Mutating a helical minibinder against a Streptomyces TIGR03086 family protein

The target is a TIGR03086 family protein from Streptomyces, possibly a single domain of it. Its binding site spans helices, a short strand and loops, mixing hydrophobic side chains with acidic ones and exposed backbone.

Target sequence: METQLDLEPAARQAAALLDGVRERHFDAPTPCAVYTVRDLLRHLLGLTVAFRDAARKDFGPATRTDPADPDAPRPEPAGDWRGRLRTQLDELVAAWREPAAWRGETEAGGITLPAPVAGAVALNEVFLHGWDLARATGQPYRADEATARASLALLAQSADAAERAATGFGPAVPVPPDAPLLERAVACSGRLPSWSPGGR

Starting binder sequence: SDEEELTYQIQILLYIASILIRYVRKEVKEKGESDEKFDEEYEKIKAQFIEKLRKIVSNFEGADEEKLEKEVREKLEEYHKKYKQ

This is the structural model for those sequences.
Amino acid sequence: METQLDLEPAARQAAALLDGVRERHFDAPTPCAVYTVRDLLRHLLGLTVAFRDAARKDFGPATRTDPADPDAPRPEPAGDWRGRLRTQLDELVAAWREPAAWRGETEAGGITLPAPVAGAVALNEVFLHGWDLARATGQPYRADEATARASLALLAQSADAAERAATGFGPAVPVPPDAPLLERAVACSGRLPSWSPGGR
Amino acid sequence: SDEEELTYQIQILLYIASILIRYVRKEVKEKGESDEKFDEEYEKIKAQFIEKLRKIVSNFEGADEEKLEKEVREKLEEYHKKYKQ
């Protein structure tokens, strides 16, 4: 018997951080080396719509937008962006709670893929980028154990650390095998669990 | 830097591809379909990801598109062989 993934714990944690994210953080680095906090917020505002629409099989510009294209329009964290993102996180959770969202094929990032793969990727995106946001803004992150386990399982099965390191970025960060699940998942993604702004 | 961003984008591409190829292999086996069906699905995945790679690389001035495409094709074939077993 296979239990359907639930995006709600990761989405709730990401939503809880938003009040602690201030404009002074926007140009700060994050654990994701290519993203400032502003970039991370743009990414979250886009991906929550994209994966919500993927769950609904509602194909259009949101599911076809290529996040790798630097010229692609990106939603800005302006105006009531916190309210917008909270609403989009709620809609994302609701969309992936429908059993039909997990069947057949869908589209995200301009890629056609099986719906269960899209849902697992969406969970992992919200989980890891929630952690990135917390670390970058000096806020605690409270990981749901089932979510961290799902992220670790996804990351471990796709490519080993040696394959990721071959591209010139650092390897998966070593942690003790009995480290907390959050640290194991974060490290498996190539992120430093002790990461802090400025590095001291 | 543009080089760090390009490398990151290729890492993400390969990560998604490996997940997808493994998943499709599992589905083909569960449906009782042939290895030839898996090869057909793999070819569709490869075509999609090479097209995506070309778009990524085209956004980065000075990137060696031919070298990167060769490397990605080799990695995709590694995944193909790995998961076919």
């Amino acid at each position: 018997m296979e239990t359907q993934l639930d995006l709600e714990p990761a989405a709730r944690q990401a939503a809880a951080l938003l009040d602690g994210v201030r404009e002074r953080h926007f140009d700060a680095p994050t654990p994701c080396a290519v993203y400032t906090v502003r970039d991370l917020l743009r990414h979250l505002l886009g991906l929550t719509v994209a994966f919500r629409d993927a769950a609904r099989k509602d194909f259009g510009p949101a599911t076809r937008t290529d996040p790798a294209d630097p010229d692609a329009p990106r939603p800005e964290p302006a105006g009531d962006w916190r309210g917008r993102l909270r609403t989009q996180l709620d809609e994302l959770v609701a969309a992936w709670r429908e059993p039909a969202a997990w069947r057949g094929e869908t589209e995200a990032g301009g890629i056609t893929l099986p719906a269960p793969v899209a849902g697992a990727v969406a969970l992992n995106e919200v989980f890891l980028h929630g952690w990135d946001l917390a670390r970058a803004t000096g806020q605690p992150y409270r990981a749901d154990e089932a979510t961290a386990r799902a992220s670790l399982a996804l990351l471990a099965q796709s490519a080993d650390a040696a394959e990721r390191a071959a591209t010139g970025f650092g390897p998966a960060v070593p942690v003790p095998p009995d480290a907390p699940l959050l640290e194991r998942a974060v490290a498996c993604s190539g992120r430093l669990p002790s990461w802090s702004p400025g590095g001291r | 830097s543009d080089e760090e961003e390009l490398t990151y984008q290729i890492q993400i591409l390969l990560y998604i591809a490996s997940i997808l190829i493994r998943y499709v292999r599992k589905e083909v086996k569960e449906k009782g379909e042939s290895d030839e069906k898996f090869d057909e699905e793999y070819e569709k995945i490869k075509a999609q990801f090479i097209e995506k790679l070309r778009k990524i690389v085209s956004n980065f001035e000075g990137a060696d598109e031919e070298k990167l495409e060769k490397e990605v094709r080799e990695k995709l074939e590694e995944y193909h062989k790995k998961y076919k077993q």

The binder has 85 residues. Its first helix supplies most of the interface, while the second lies against target D66 and I111, and the third reaches target Q157 and E163. Every structure here is predicted, and every binding outcome is inferred from those structures rather than measured. Each step mutates the template, meaning the best design so far.

Step 1 combines E5K and Q9R in helix 1 with K52R in helix 2. The result is expected to be a stronger binder and becomes the template. Binder R9 keeps the glutamine's contact with target A68 and adds a salt bridge to D66, while K5 and R52 retain their predecessors' partners. The new charge pair is a plausible cause, though no mutation is tested alone.

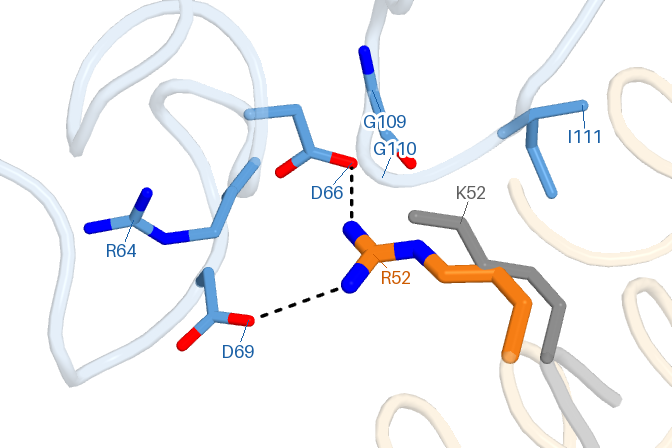
K52R, with the old side chain in gray, the new one in orange, and target residues including D66, G109 and I111 in blue. Throughout, dashed lines are the polar contacts of just the one model drawn; a bond that most other predictions lack is treated as absent in the text.

Step 2 makes Q11V in helix 1 and Q48A in helix 2. A much weaker binder is expected, so the template stays. Binder Q11 had rested against target residues 166 to 168, and Q48 had hydrogen bonded to target T112. Small nonpolar side chains cannot form hydrogen bonds, but the mutant cannot be placed reliably on the target, so the cause is uncertain.

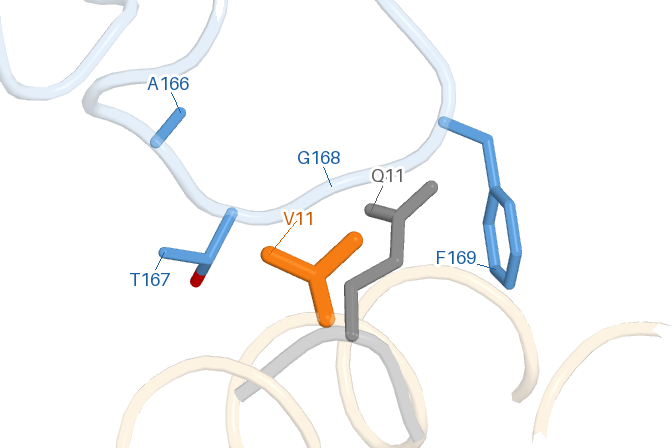
Q11V beside target A166, T167, G168 and F169.

Step 3 applies the reversions K5E and R9Q, which are expected to give a weaker binder and are discarded. Binder Q9 lacks the salt bridge to target D66, and E5 only grazes target V34. Since R52 remains, the comparison supports the K5 and R9 pair, probably because positive charge suits this acidic region.

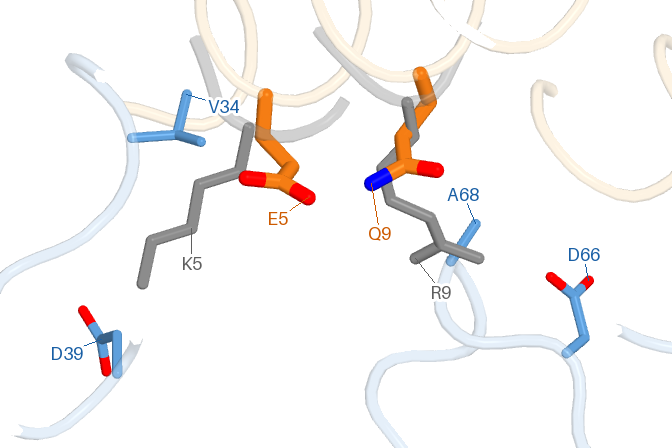
R9Q and K5E with target V34, D39, D66 and A68.

Step 4 introduces I12A and Y15F in helix 1. This design is expected to be a stronger binder, and both mutations carry forward. Binder A12 gives up the isoleucine's contacts with target G168 and F169. The ring at position 15 stays against target L155 and S158 and trades F169 for T167. Removing a hydroxyl and trimming a neighbor may let it settle better, but the two effects cannot be separated.

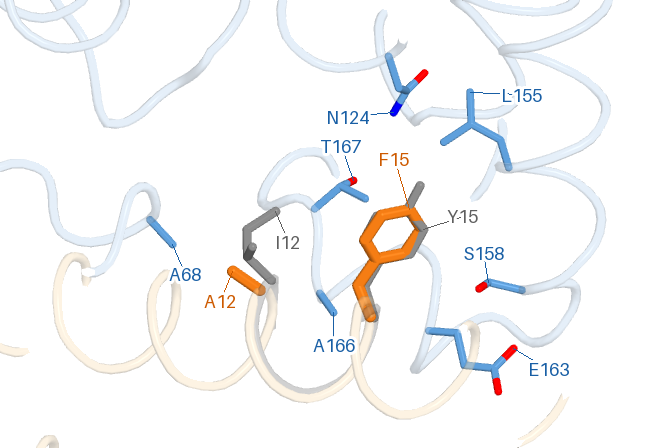
Y15F and I12A among target residues including A68, L155, S158 and T167.

Step 5 brings Q48Y and I56R into helix 2 and Y83R into helix 3. The variant is expected to be a far weaker binder and is dropped. Binder Y48 hydrogen bonds to the target backbone at G110 instead of T112, while R83 keeps the backbone bond to Q157. R56 gains a salt bridge to target D66, but the binder shifts, and R9 and R52 both lose theirs. The added arginine may compete for an acid that already has partners.

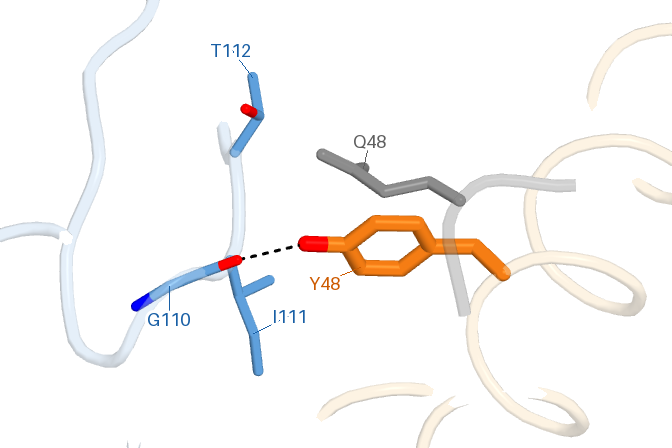
Q48Y next to target G110, I111 and T112.

Step 6 is the single mutation Y8I in helix 1. It is expected to yield a stronger binder and enters the template. The tyrosine lay against target C32, V34 and A68, whereas the isoleucine only brushes A68 and A166. The binder moves, bringing its Q11 against target A162 and E163 while shedding some hydrophobic contacts. In the new template, binder K5 pairs with target D71, and R9 with both D66 and D69. Removing the bulky ring seems to help by permitting this placement.

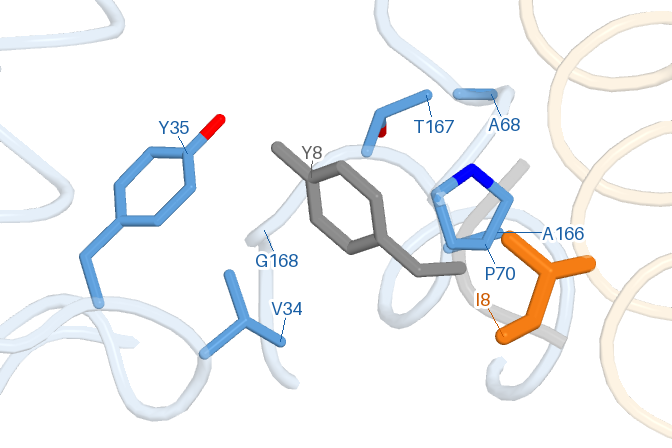
Y8I with nearby target residues including V34, A68 and A166.

Step 7 pairs R9F with R22V in helix 1. The prediction is a much weaker binder, and neither is kept. Binder F9 touches target A68 but cannot replace the salt bridges to D66 and D69, and V22 loses the hydrogen bond to the backbone of target A153. As the binder shifts, its K5 also leaves target D71. New hydrophobic contacts apparently fail to repay these polar losses.

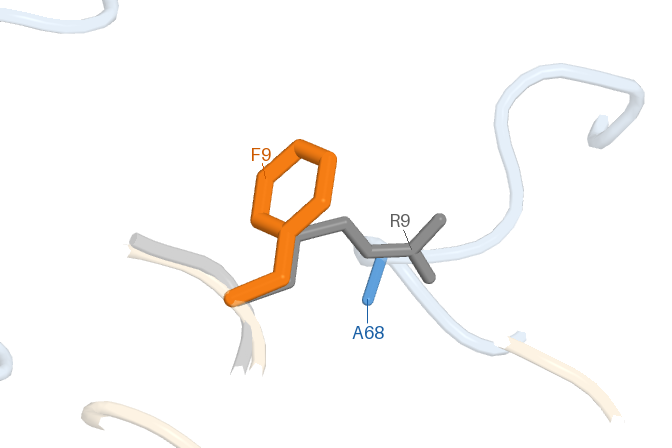
R9F near target A68, with the old binder overlaid on the new pose.

Step 8 tries R9Y, L13I and R22I, all in helix 1. This combination is expected to be a weaker binder, leaving the template unchanged. Binder Y9 rests on target A68, I22 meets target Q157, and I13 finds no lasting partner. Again the binder shifts and the salt bridges from positions 5 and 9 vanish, suggesting that an aromatic ring is a poor substitute for charge beside this loop.

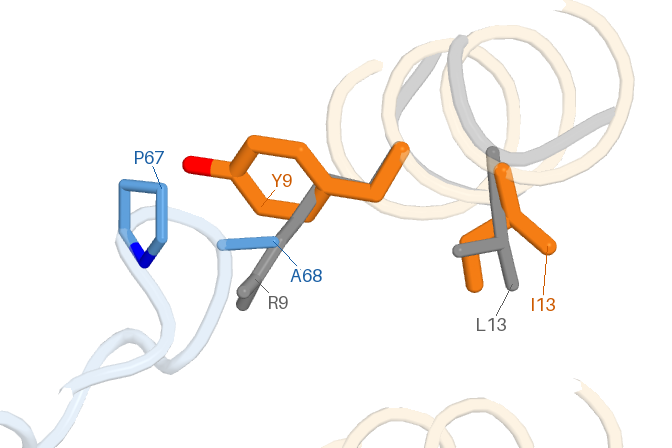
R9Y and L13I with target P67 and A68, the old binder superposed on the new pose.

Step 9 makes K5E and Y23R in helix 1. The design is expected to be about as strong a binder as the template, which is retained. Binder E5 loses contact with target P70 and D71, and position 23 leaves target P114 and V117 for A166. These losses do not explain the even outcome. Because the binder adopts a different pose, the step says little about either residue in the template's arrangement.

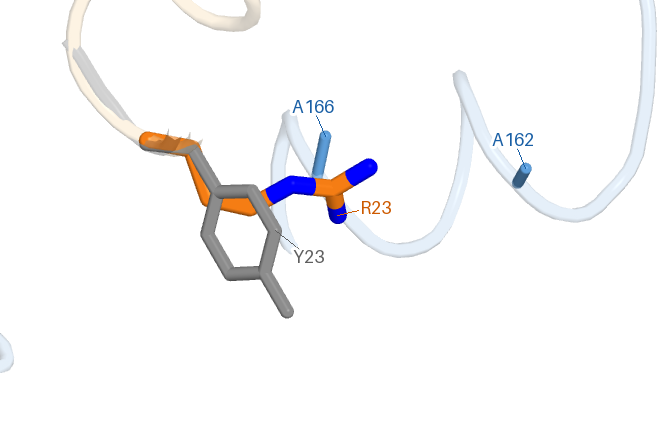
Y23R near target A162 and A166, with the old binder overlaid on the new pose.

Step 10 joins Y23W in helix 1 to Y79L in helix 3. A weaker binder is expected, and both are set aside. Binder W23 keeps the contacts with target P114 and V117 and adds P116. L79 still touches target E163 but cannot hydrogen bond to it as the tyrosine did. That loss may contribute, while the tryptophan's own effect is unresolved.

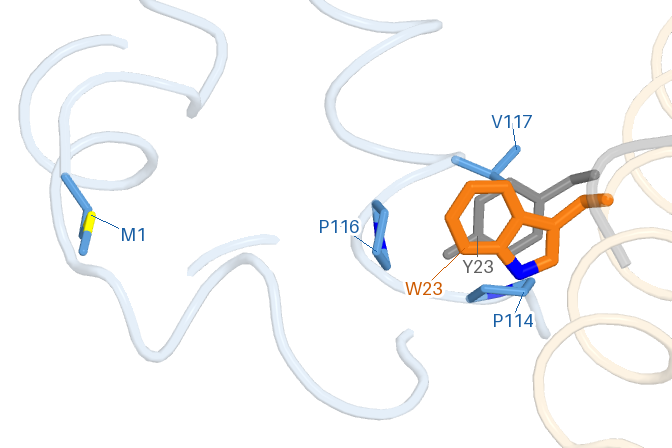
Y23W with target M1, P114, P116 and V117.

Step 11 tests F49L in helix 2 with Y83W in helix 3. Predicted binding is essentially unchanged, and the template stands. The smaller binder L49 makes lighter contact with target I111, and W83, like the tyrosine, only skims target Q157. These positions appear to tolerate this pair of conservative changes.

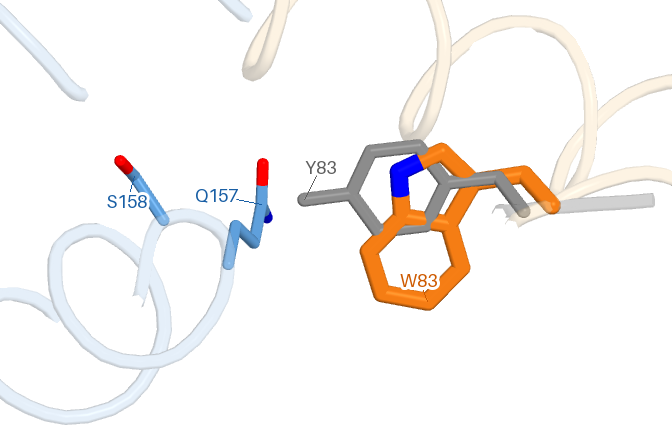
Y83W beside target Q157 and S158.

Step 12 places K5V in helix 1 and K82H in helix 3. The mutant is expected to be a far weaker binder and is rejected. Binder H82 gains contact with target A159, but V5 cannot form the salt bridge to target D71. R9 also loses its bridge to target D69, and F15 parts from target A159 and R164. Removing the lysine's charge may loosen helix 1, although K82H could share the blame.

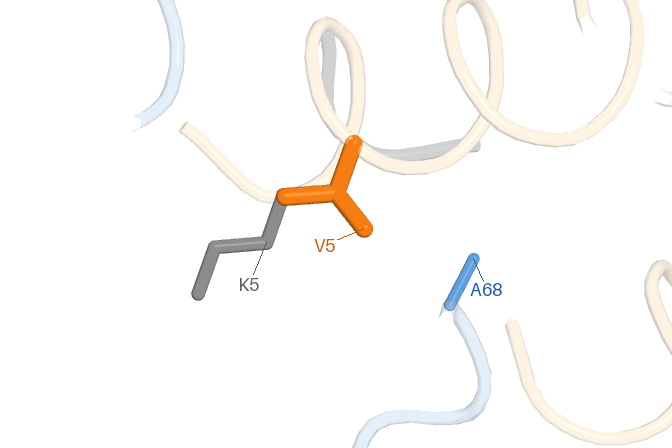
K5V near target A68, with the old binder superposed on the new pose.

Step 13 changes only I19A in helix 1. It is expected to make a weaker binder, so I19 stays. The isoleucine sat against target L154, whereas the alanine has only a backbone hydrogen bond with target Q157. Binder R22 also loses its bond to target A153. A methyl group is probably too small to cover this hydrophobic spot.

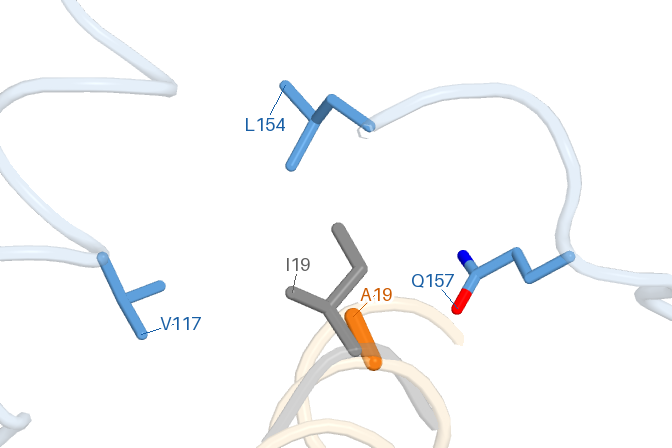
I19A with target V117, L154 and Q157.

Step 14 takes Y79L alone, and the expected result is a weaker binder that is not carried forward. The hydrogen bond from binder Y79 to target E163 gives way to a glancing contact. This isolated change suggests that the carboxylate favors a polar partner, and it could account for the decline in step 10.

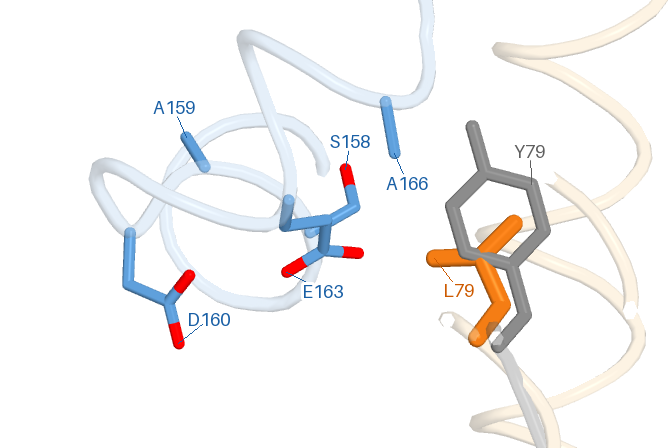
Y79L among target residues including A159, D160 and E163.

Step 15 combines Q11N in helix 1 with Y79K in helix 3. The design is expected to be a stronger binder and becomes the template. Binder N11 keeps the contacts with target A162 and E163, while K79 replaces the hydrogen bond to E163 with a salt bridge. Binder K75 loses its bridge to target D160. Charge pairing at position 79 is a likely benefit, consistent with the leucine result, but N11 may also contribute.

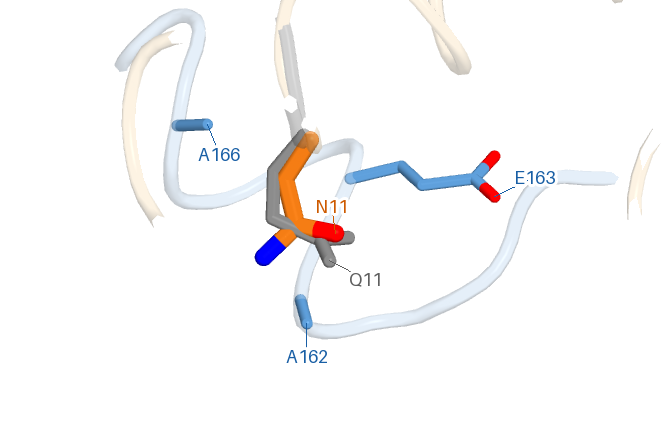
Q11N beside target A162, E163 and A166.

This template is the best design overall, carrying E5K, Y8I, Q9R, Q11N, I12A, Y15F, K52R and Y79K. It is expected to be a much stronger binder than the starting design, and its interface is predicted with confidence.

Final binder sequence: SDEEKLTIRINALLFIASILIRYVRKEVKEKGESDEKFDEEYEKIKAQFIERLRKIVSNFEGADEEKLEKEVREKLEEKHKKYKQ

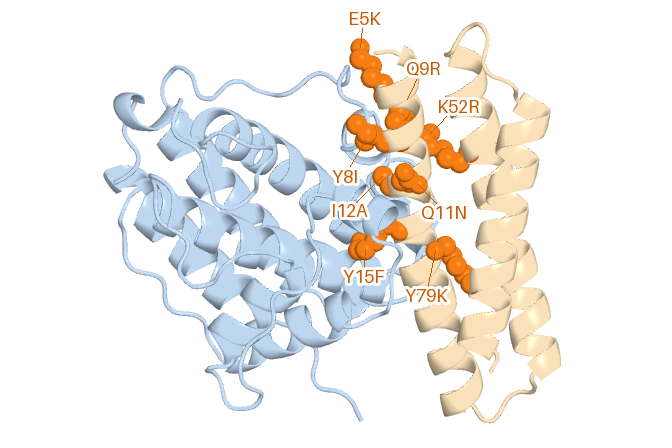
The final complex, with the target in pale blue, the binder in pale orange, and side chains that differ from the start as orange spheres.

The predictions favor positive side chains facing the target's acids: binder K5 at target D71, R9 at D66 and D69, R52 at D66, and K79 at E163. Between these lies a hydrophobic face, with binder F15 against target T167 and F169, I19 against L154, L20 and Y23 around V117, and F49 against I111. Binder R22 and Q48 add hydrogen bonds to the target backbone at A153 and T112. Isoleucine is favored over tyrosine at binder position 8, and alanine at 12 does well alongside F15.

In this pose, the predictions argue against shrinking binder I19 to alanine or placing leucine at 79. On the less direct evidence of combined mutations, they also discourage removing the positive charges at 5 and 9, replacing the hydrogen bonding residues at 22 and 48, and crowding target D66 with another arginine.